Mutating a minibinder against a bacterial ester cyclase

The target is a bacterial ester cyclase, or possibly one domain of it. Its site combines helices, which offer both hydrophobic and charged side chains, with loops that present prolines and exposed backbone.

Target sequence: MTRLKTQTAFSWRFACVGFCFASLINLAVARGESKMQFGKPDVLIVSADLQGERRQSLIDAAQQFYTFWNAGDPALLSRVISPSFTDRALPPGRPQGPGGPLFAFRQFTKAVPDLRCEVLQQIIVQDRVVSHLRFTGHFSGDFGSLHGHGQEVDFIATDIIRIDARGQITDNWHLEDNLTFLKQIGAVPQ

Starting binder, 83 residues: MKEEIIKKIEEVIERLEKEKEEGKISKKTEKALNYLAKELKKSGMEGVEIFAEKLKERKGNFKYNVDFLIEILEIYLKFLKEE

Predicted complex (target, then binder):
């Protein structure tokens, strides 16, 4: 039962004293690996001229950004986003600047509380990281005046982010398959 | 100048934590948010302006909106302190 089996902080509060540390450790390791994989790309292609600390910095910043898109932790966002961050495809109503991705996350998870972001392919050239993304979950919350009934959500997106020399994200050019999303939630006809 | 903004953010966060439980923001908090929205926008840090009216009128989920505003302010506070 997922609600009881989430192996969450609540389960850890009731963990058996002394008996099952080995079992709890194994379970925690499995959960940690699963959580890390949501921000890690399935396919990673890095330009051959990117090496050393710069290469790793780009990989790490991108992975933390997409881990944020799964975890919703503002501290994760603040570690990798530049104070000068600019959304280069700013949707109507979203504030520009480094708080914008949190606004986007909150808007989507209000509609789709179990939103997951998978990085299917990631390409790194110079200071650009291109990510082909898949968002999944269930429309069980609210989107404007629409109320969800658990409709499945499954749509793709593409991000192009720029990462500066300090390893901070300064720009995002992005496009989402909004038509598929709107059809899935019933905002427009199938 | 920057130190004044940092102090104001810290004070506003503290008041917001208290006022969240009261179900409304004070006029002092509203004025501080308006001031911070203007100053932070000069540095490209938008978003605070969305909350002054929303919290005053208690539109939507008040506690959620207070928590969200605090998260934004904490991000901006980190950036200002690390300059």
């Amino acid at each position: 039962m997922t609600r009881l089996k989430t192996q969450t902080a609540f389960s850890w509060r009731f963990a058996c004293v002394g008996f099952c540390f080995a079992s709890l450790i194994n379970l925690a390791v499995a959960r940690g690996e699963s959580k890390m994989q949501f921000g890690k790309p399935d396919v990673l292609i890095v330009s051959a001229d990117l090496q050393g600390e710069r290469r790793q910095s780009l990989i790490d910043a991108a992975q933390q950004f997409y881990t944020f898109w799964n975890a919703g932790d503002p501290a994760l966002l603040s570690r990798v986003i530049s104070p000068s961050f600019t959304d280069r495809a700013l949707p109507p109503g979203r504030p520009q600047g480094p708080g914008g991705p949190l606004f986007a996350f909150r808007q989507f998870t209000k509609a789709v509380p179990d939103l997951r972001c998978e990085v299917l392919q990631q390409i790194i050239v110079q200071d650009r990281v291109v990510s082909h993304l898949r968002f999944t979950g269930h429309f069980s919350g609210d989107f404007g005046s629409l109320h969800g009934h658990g409709q499945e959500v499954d749509f793709i997106a593409t991000d192009i982010i720029r990462i500066d020399a300090r390893g901070q994200i300064t720009d995002n050019w992005h496009l989402e398959d909004n038509l598929t999303f709107l059809k899935q939630i019933g905002a427009v006809p199938q | 100048m920057k130190e004044e903004i940092i102090k104001k953010i810290e004070e506003v966060i503290e008041r917001l934590e208290k006022e969240k439980e009261e179900g409304k923001i004070s006029k002092k908090t509203e004025k501080a948010l308006n001031y911070l929205a203007k100053e932070l926008k000069k540095s490209g840090m938008e978003g605070v302006e969305i909350f002054a009216e929303k919290l005053k009128e208690r539109k939507g989920n008040f506690k959620y909106n207070v928590d969200f505003l605090i998260e934004i302010l904490e991000i901006y506070l980190k950036f200002l302190k690390e300059e």

All structures and changes in binding described here are computed, not measured.

At the start, the binder's fourth helix lays F68 against target L102, F103 and R106, pairs E71 with target R106, and hydrogen bonds through Y76 to the backbone of target G99. From the third helix, I50 and F51 meet target F103. Every mutation is made in the binder, and each mutant is compared with the template, the best design so far.

How would F68→I/Y76→I change the binder's engagement with the target?

Result: Predicted engagement weakens greatly. In the template, F68 rests against target L102, F103 and R106, while Y76 bonds to the backbone of target G99. The mutant cannot be placed reliably. Isoleucine is shorter than either aromatic residue and has no hydroxyl, so packing and hydrogen bonding may both suffer, but the two effects cannot be separated.

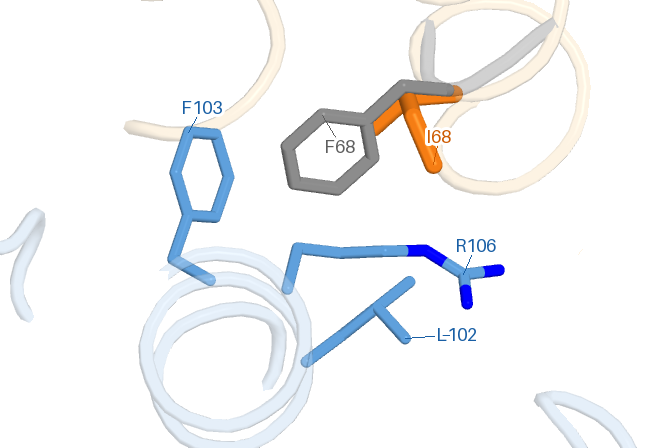
F68→I on the template's pose, with the old side chain gray, the new one orange, and target L102, F103 and R106 blue. The close-ups each come from a single predicted structure, whose polar contacts are dashed; only those that persist from model to model count as bonds in the text.

What effect does K78→R have on affinity for the target?

Result: Predicted affinity decreases. Binder K78, on the fourth helix, only grazes target S78 and R79, and with arginine there the binding arrangement becomes uncertain. The charge is conserved, and such faint contacts do not explain the loss.

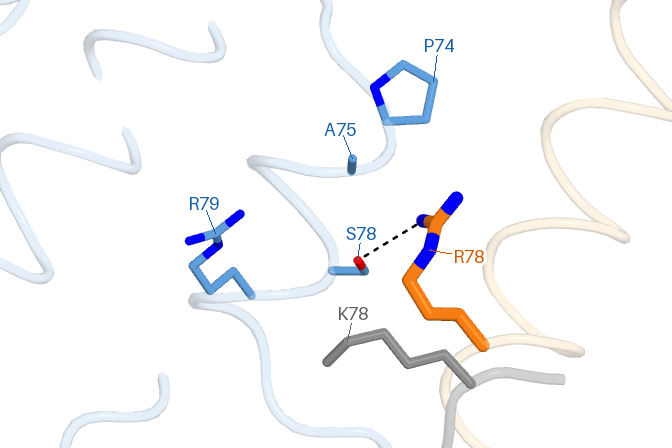
K78→R beside target P74, A75, S78 and R79.

Does E46→F/I50→F cost us anything in binding?

Result: Yes, a large loss is predicted. The binder's loop residue E46 lies along target P95 and Q96 and hydrogen bonds to the Q96 backbone, while I50 touches target P95 and F103. No dependable pose emerges for the mutant. The rings may crowd this target loop, though either mutation could be responsible.

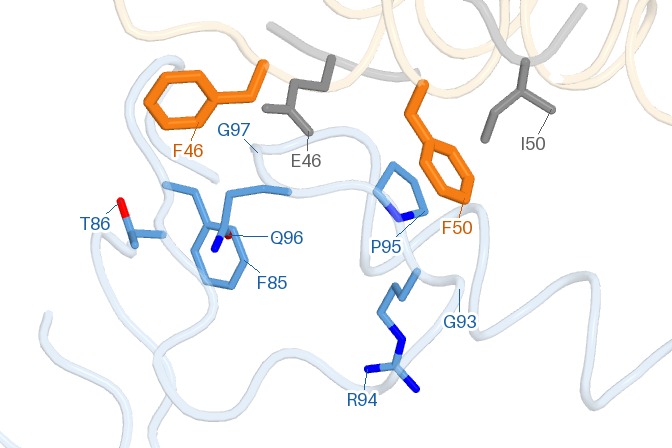
E46→F/I50→F near the target loop running from G93 to G97.

How would F51→L alter engagement with the target?

Result: Engagement is predicted to strengthen greatly, and this mutant becomes the template. Leucine on the third helix meets target F103, just as phenylalanine did, but the binder shifts its position. A smaller hydrophobic side chain plausibly lets the helices settle more comfortably around the target's ring.

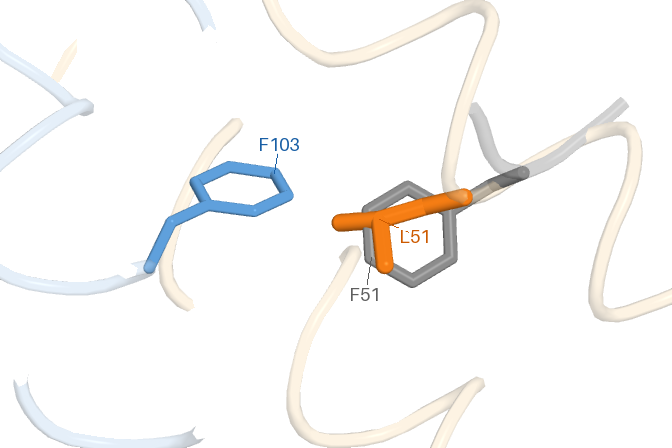
F51→L beside target F103, with the earlier binder laid onto the new pose.

What does E46→Q do to affinity?

Result: Computed affinity decreases. Glutamine has nearly the shape of glutamate but lacks its charge. The residue leaves target P95 and Q96, instead bonding to the backbone of target A71 and leaning on D73. This suggests that the carboxylate, a good acceptor for backbone amides, helps locate the binder's loop.

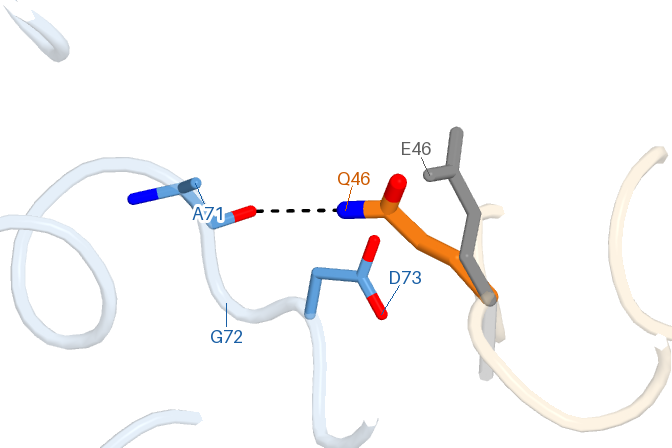
E46→Q near target A71, G72 and D73, with the earlier binder laid onto the new pose.

Is there a binding cost to E74→M?

Result: No, predicted binding improves, and the mutation joins the template. Binder E74, on the fourth helix, only brushes target T8 and S11, and methionine makes no lasting contact with the target. The pose shifts, however, and binder I75 gains packing against target P74. The benefit therefore seems indirect, perhaps arising from how the helix sits.

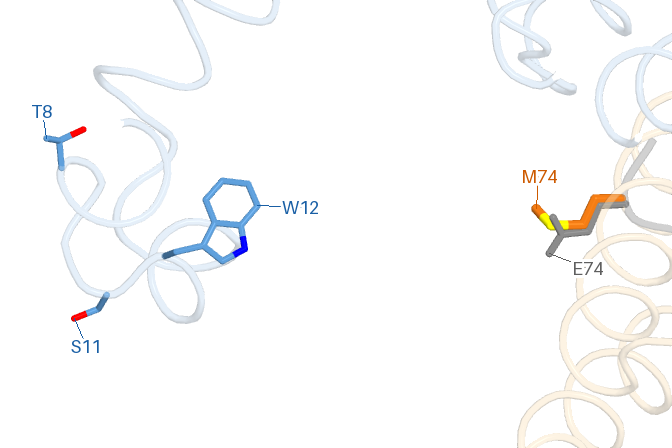
E74→M with target T8, S11 and W12.

How would L51→M/Y76→F change engagement?

Result: Modelled engagement weakens sharply. In the template, L51 contacts target F103 and Y76 covers target G99, whereas the mutant has no trustworthy placement. Methionine is longer and more flexible than leucine, and phenylalanine lacks tyrosine's hydroxyl. Both mutations look conservative, and either could account for the loss.

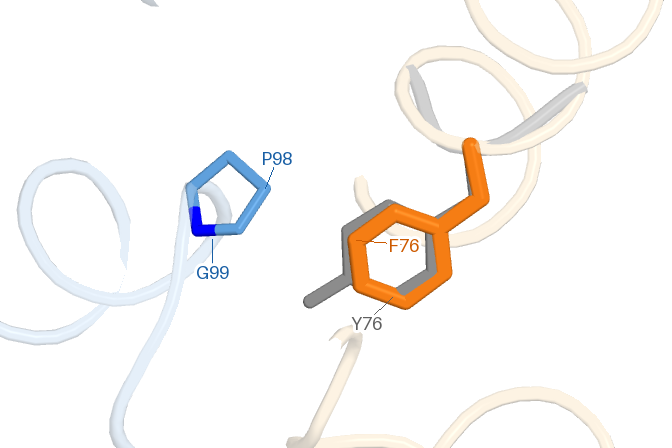
Y76→F on the template's pose, beside target P98 and G99.

How does affinity respond to G47→M/I50→F?

Result: Predicted affinity falls steeply. The binder's loop residue G47 skims target P95 and F103, the same residues that I50 presses against. With both positions enlarged, the binder finds no convincing fit, possibly for lack of room. I50→F has now appeared in two unfavorable pairs, but neither isolates it.

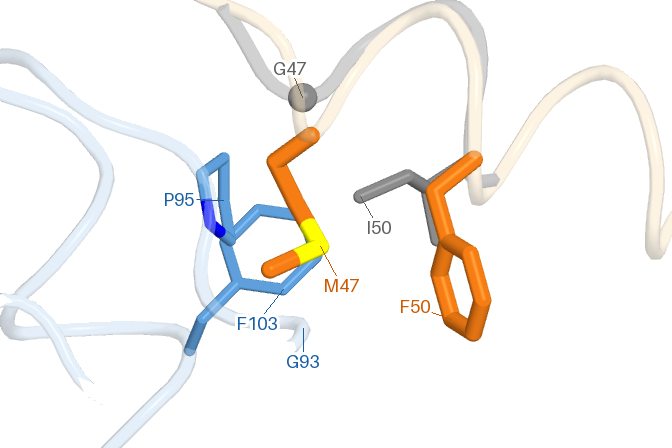
G47→M/I50→F on the template's pose, near target G93, P95 and F103.

Does F68→W cost any binding?

Result: Yes, much of the predicted binding is lost. Tryptophan still lies against target L102, F103 and R106, and binder Y64 even gains a hydrogen bond to the backbone of target R106. The contacts do not explain the outcome, although the larger ring may fit this patch awkwardly.

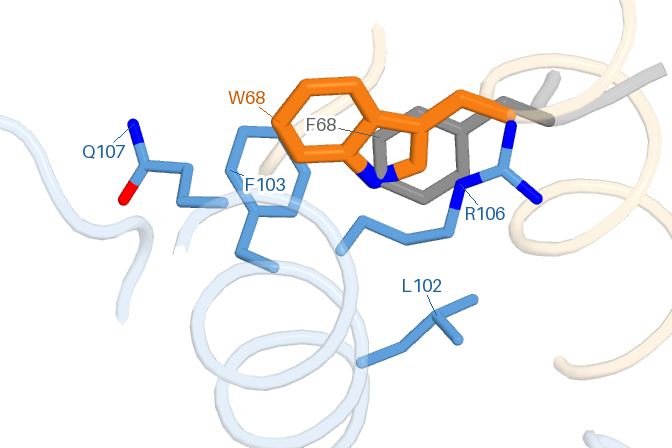
F68→W among target L102, F103, R106 and Q107.

What would E46→L do to the binder's engagement?

Result: Engagement is expected to weaken greatly. Glutamate fits against target P95 and Q96 and bonds to the Q96 backbone, while the leucine mutant cannot be positioned with confidence. Leucine's side chain forms no hydrogen bonds. Together with the glutamine mutant, this suggests that both polarity and charge matter here.

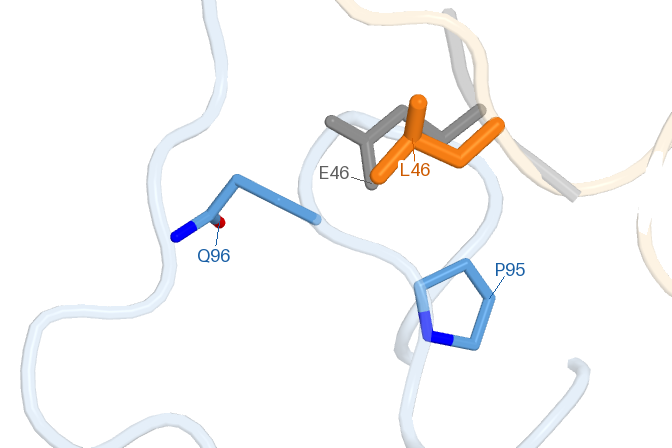
E46→L on the template's pose, beside target P95 and Q96.

What is the effect of G47→P on affinity?

Result: Computed affinity drops sharply. Glycine makes only glancing contact with target P95 and F103, and proline leaves the pose unresolved. Proline adds bulk and restricts the backbone, so it may distort the binder loop that presents E46.

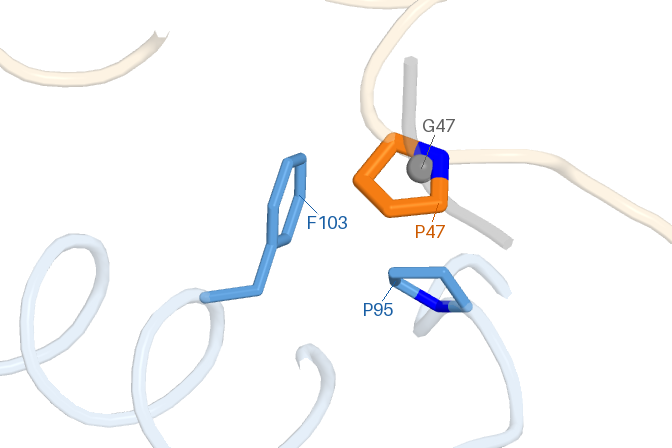
G47→P next to target P95 and F103.

Do we give up any binding with Y76→P?

Result: Yes, the predicted loss is large. Tyrosine lies over target G99, whereas proline has no stable contact with the target, and neighboring binder I75 loses its packing against target P74 and S78. Proline removes the aromatic ring and a backbone hydrogen bond donor, so it probably disturbs this stretch of the fourth helix.

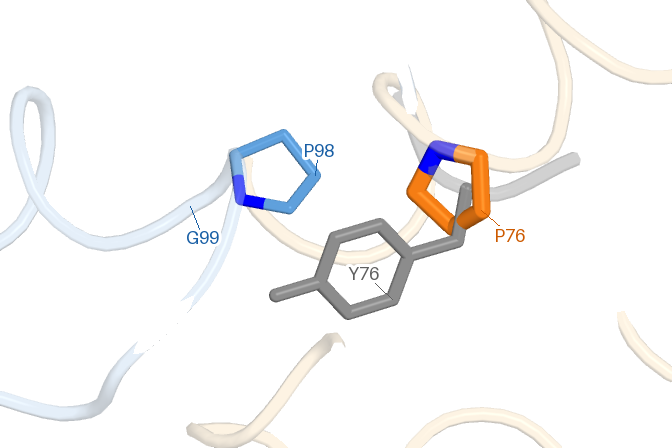
Y76→P beside target P98 and G99.

How would M45→R/Y64→E change engagement with the target?

Result: Predicted engagement strengthens, and both mutations enter the template. In the binder's loop, arginine keeps the contact that methionine made with target P98. On the fourth helix, Y64 scarcely reaches target R106, and E64 has no persistent partner. Both new residues may suit the solvent-exposed rim, but the contacts reveal neither the cause nor which mutation helps.

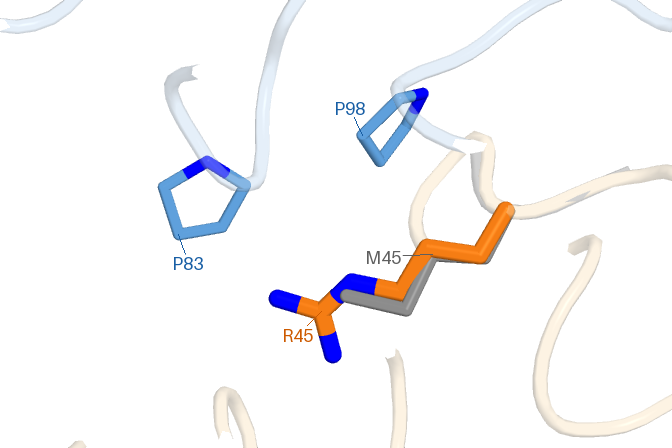
M45→R with target P83 and P98.

How does F68→L affect affinity?

Result: Predicted affinity increases, and the mutant becomes the template. Leucine retains the packing against target L102, F103 and R106. Elsewhere, binder R45 gains a hydrogen bond to the backbone of target P83, E64 forms a salt bridge with target K110, and E71 reaches target L102. Binder I72 gives up target G99 and L102. The smaller side chain appears to let the interface readjust while keeping the hydrophobic patch covered.

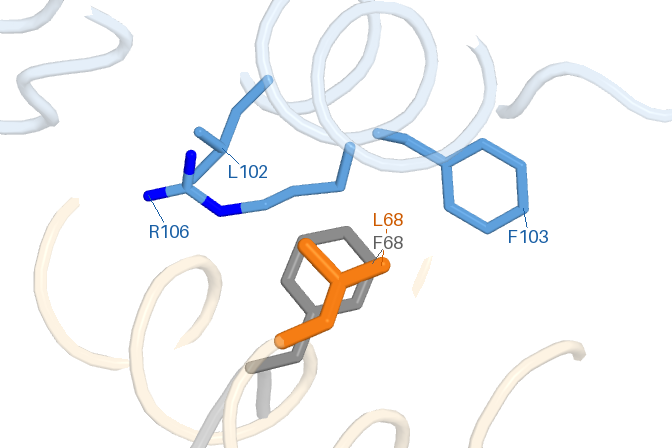
F68→L against target L102, F103 and R106.

Does E71→R carry a cost in binding?

Result: Yes, modelled binding falls greatly. Binder E71 forms a salt bridge with target R106 and nestles against target P74 and L102. The mutant adopts a different pose, in which R71 merely brushes target D114 and R116. Placing a positive charge opposite target R106 likely turns attraction into repulsion.

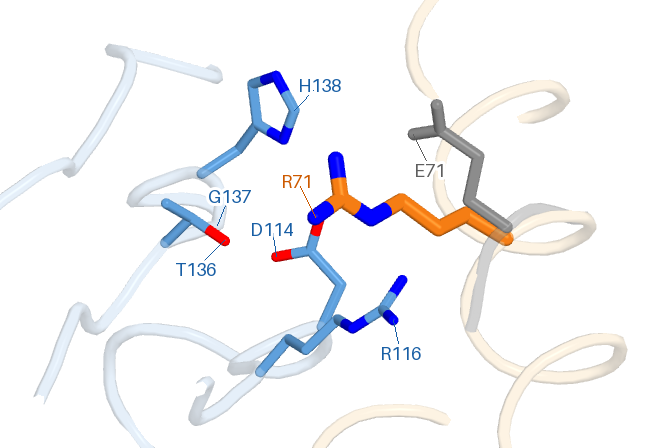
E71→R near target D114 and R116, with the earlier binder laid onto the new pose.

How would engagement change with E71→P?

Result: It is predicted to weaken. Proline keeps contact with target P74 but loses target L102 and the salt bridge to R106. Binder D67 gains a backbone hydrogen bond to target R106, while R45 loses its bond to target P83. The milder penalty than with arginine fits the idea that removing this charge hurts less than reversing it, though proline may also strain the helix.

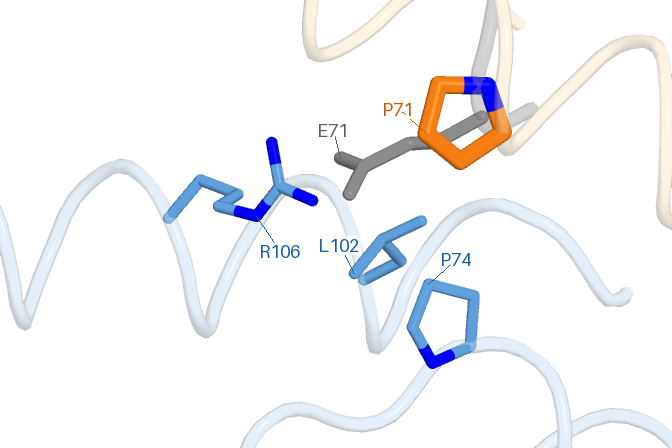
E71→P with target P74, L102 and R106.

What happens to affinity with E64→D?

Result: There is no discernible effect on predicted affinity, and the template keeps E64. Glutamate pairs with target K110, while the shorter aspartate makes no sustained contact. This salt bridge apparently contributes little, as is common for ion pairs exposed to water.

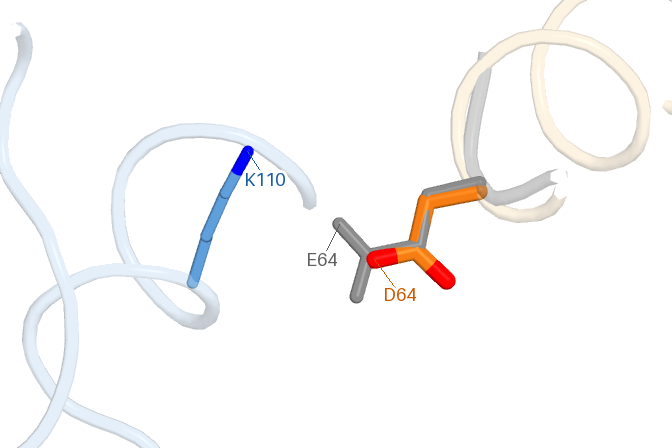
E64→D near target K110.

Does I13→E/L68→I cost us any binding?

Result: Yes, a large loss is predicted. Binder L68 sits against target L102, F103 and R106, but I68 holds none of them. The pose shifts, separating binder R45 from target P83, E71 from target L102, and Y76 from target P98. Position 13, on the first helix, has no regular target contact before or after. A charge there might unsettle the binder's fold, or isoleucine's branching near the backbone might fit poorly at 68, and this pair cannot distinguish the two.

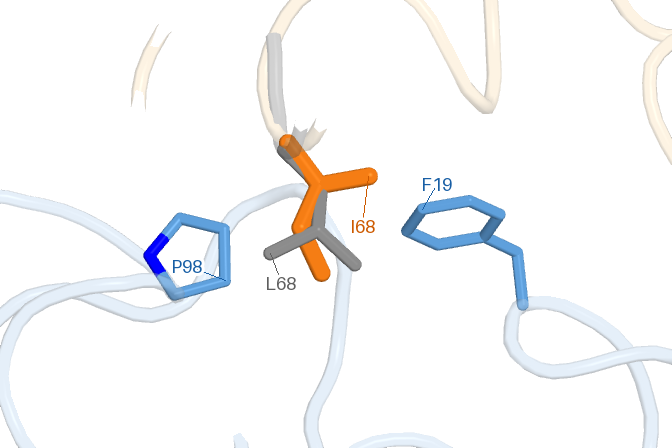
L68→I with target F19 and P98, the earlier binder laid onto the new pose.

The best design carries M45→R/F51→L/Y64→E/F68→L/E74→M. It is predicted to bind far better than the starting binder, and its interface is modelled with confidence.

Final sequence: MKEEIIKKIEEVIERLEKEKEEGKISKKTEKALNYLAKELKKSGREGVEILAEKLKERKGNFKENVDLLIEILMIYLKFLKEE

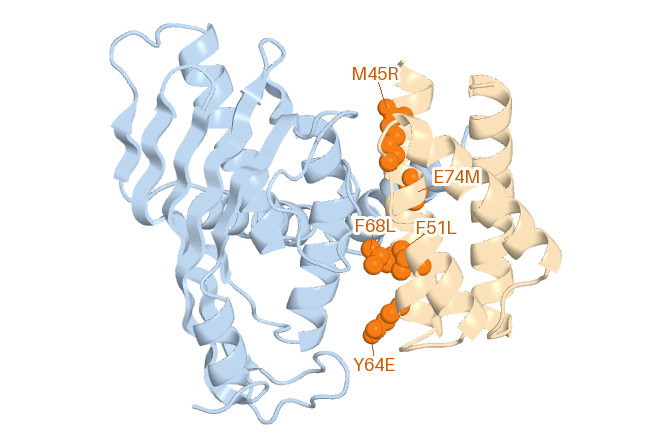
The final complex, with the target pale blue, the binder pale orange, and side chains that differ from the start as orange spheres.

The predictions favor medium-sized hydrophobic side chains around target F103, supplied by binder I50, L51, L68 and I72. Leucine outperforms phenylalanine at both 51 and 68. They also favor glutamate at binder 46, against the backbone of target Q96, and at 71, opposite target R106, with glycine at 47 and tyrosine at 76 over target P98 and G99. Binder I75 and F79 extend the packing near target S78, though neither is tested by mutation. At the rim, binder 45 accommodates arginine, 64 accepts either acidic residue, 74 prefers methionine to glutamate, and 78 prefers lysine to arginine.

In the binder, the predictions argue against tryptophan at 68, glutamine or leucine at 46, a positive charge at 71, and proline at 47, 71 or 76. Phenylalanine at 50 and isoleucine at 68 also deserve caution, although the evidence against them comes only from paired mutations.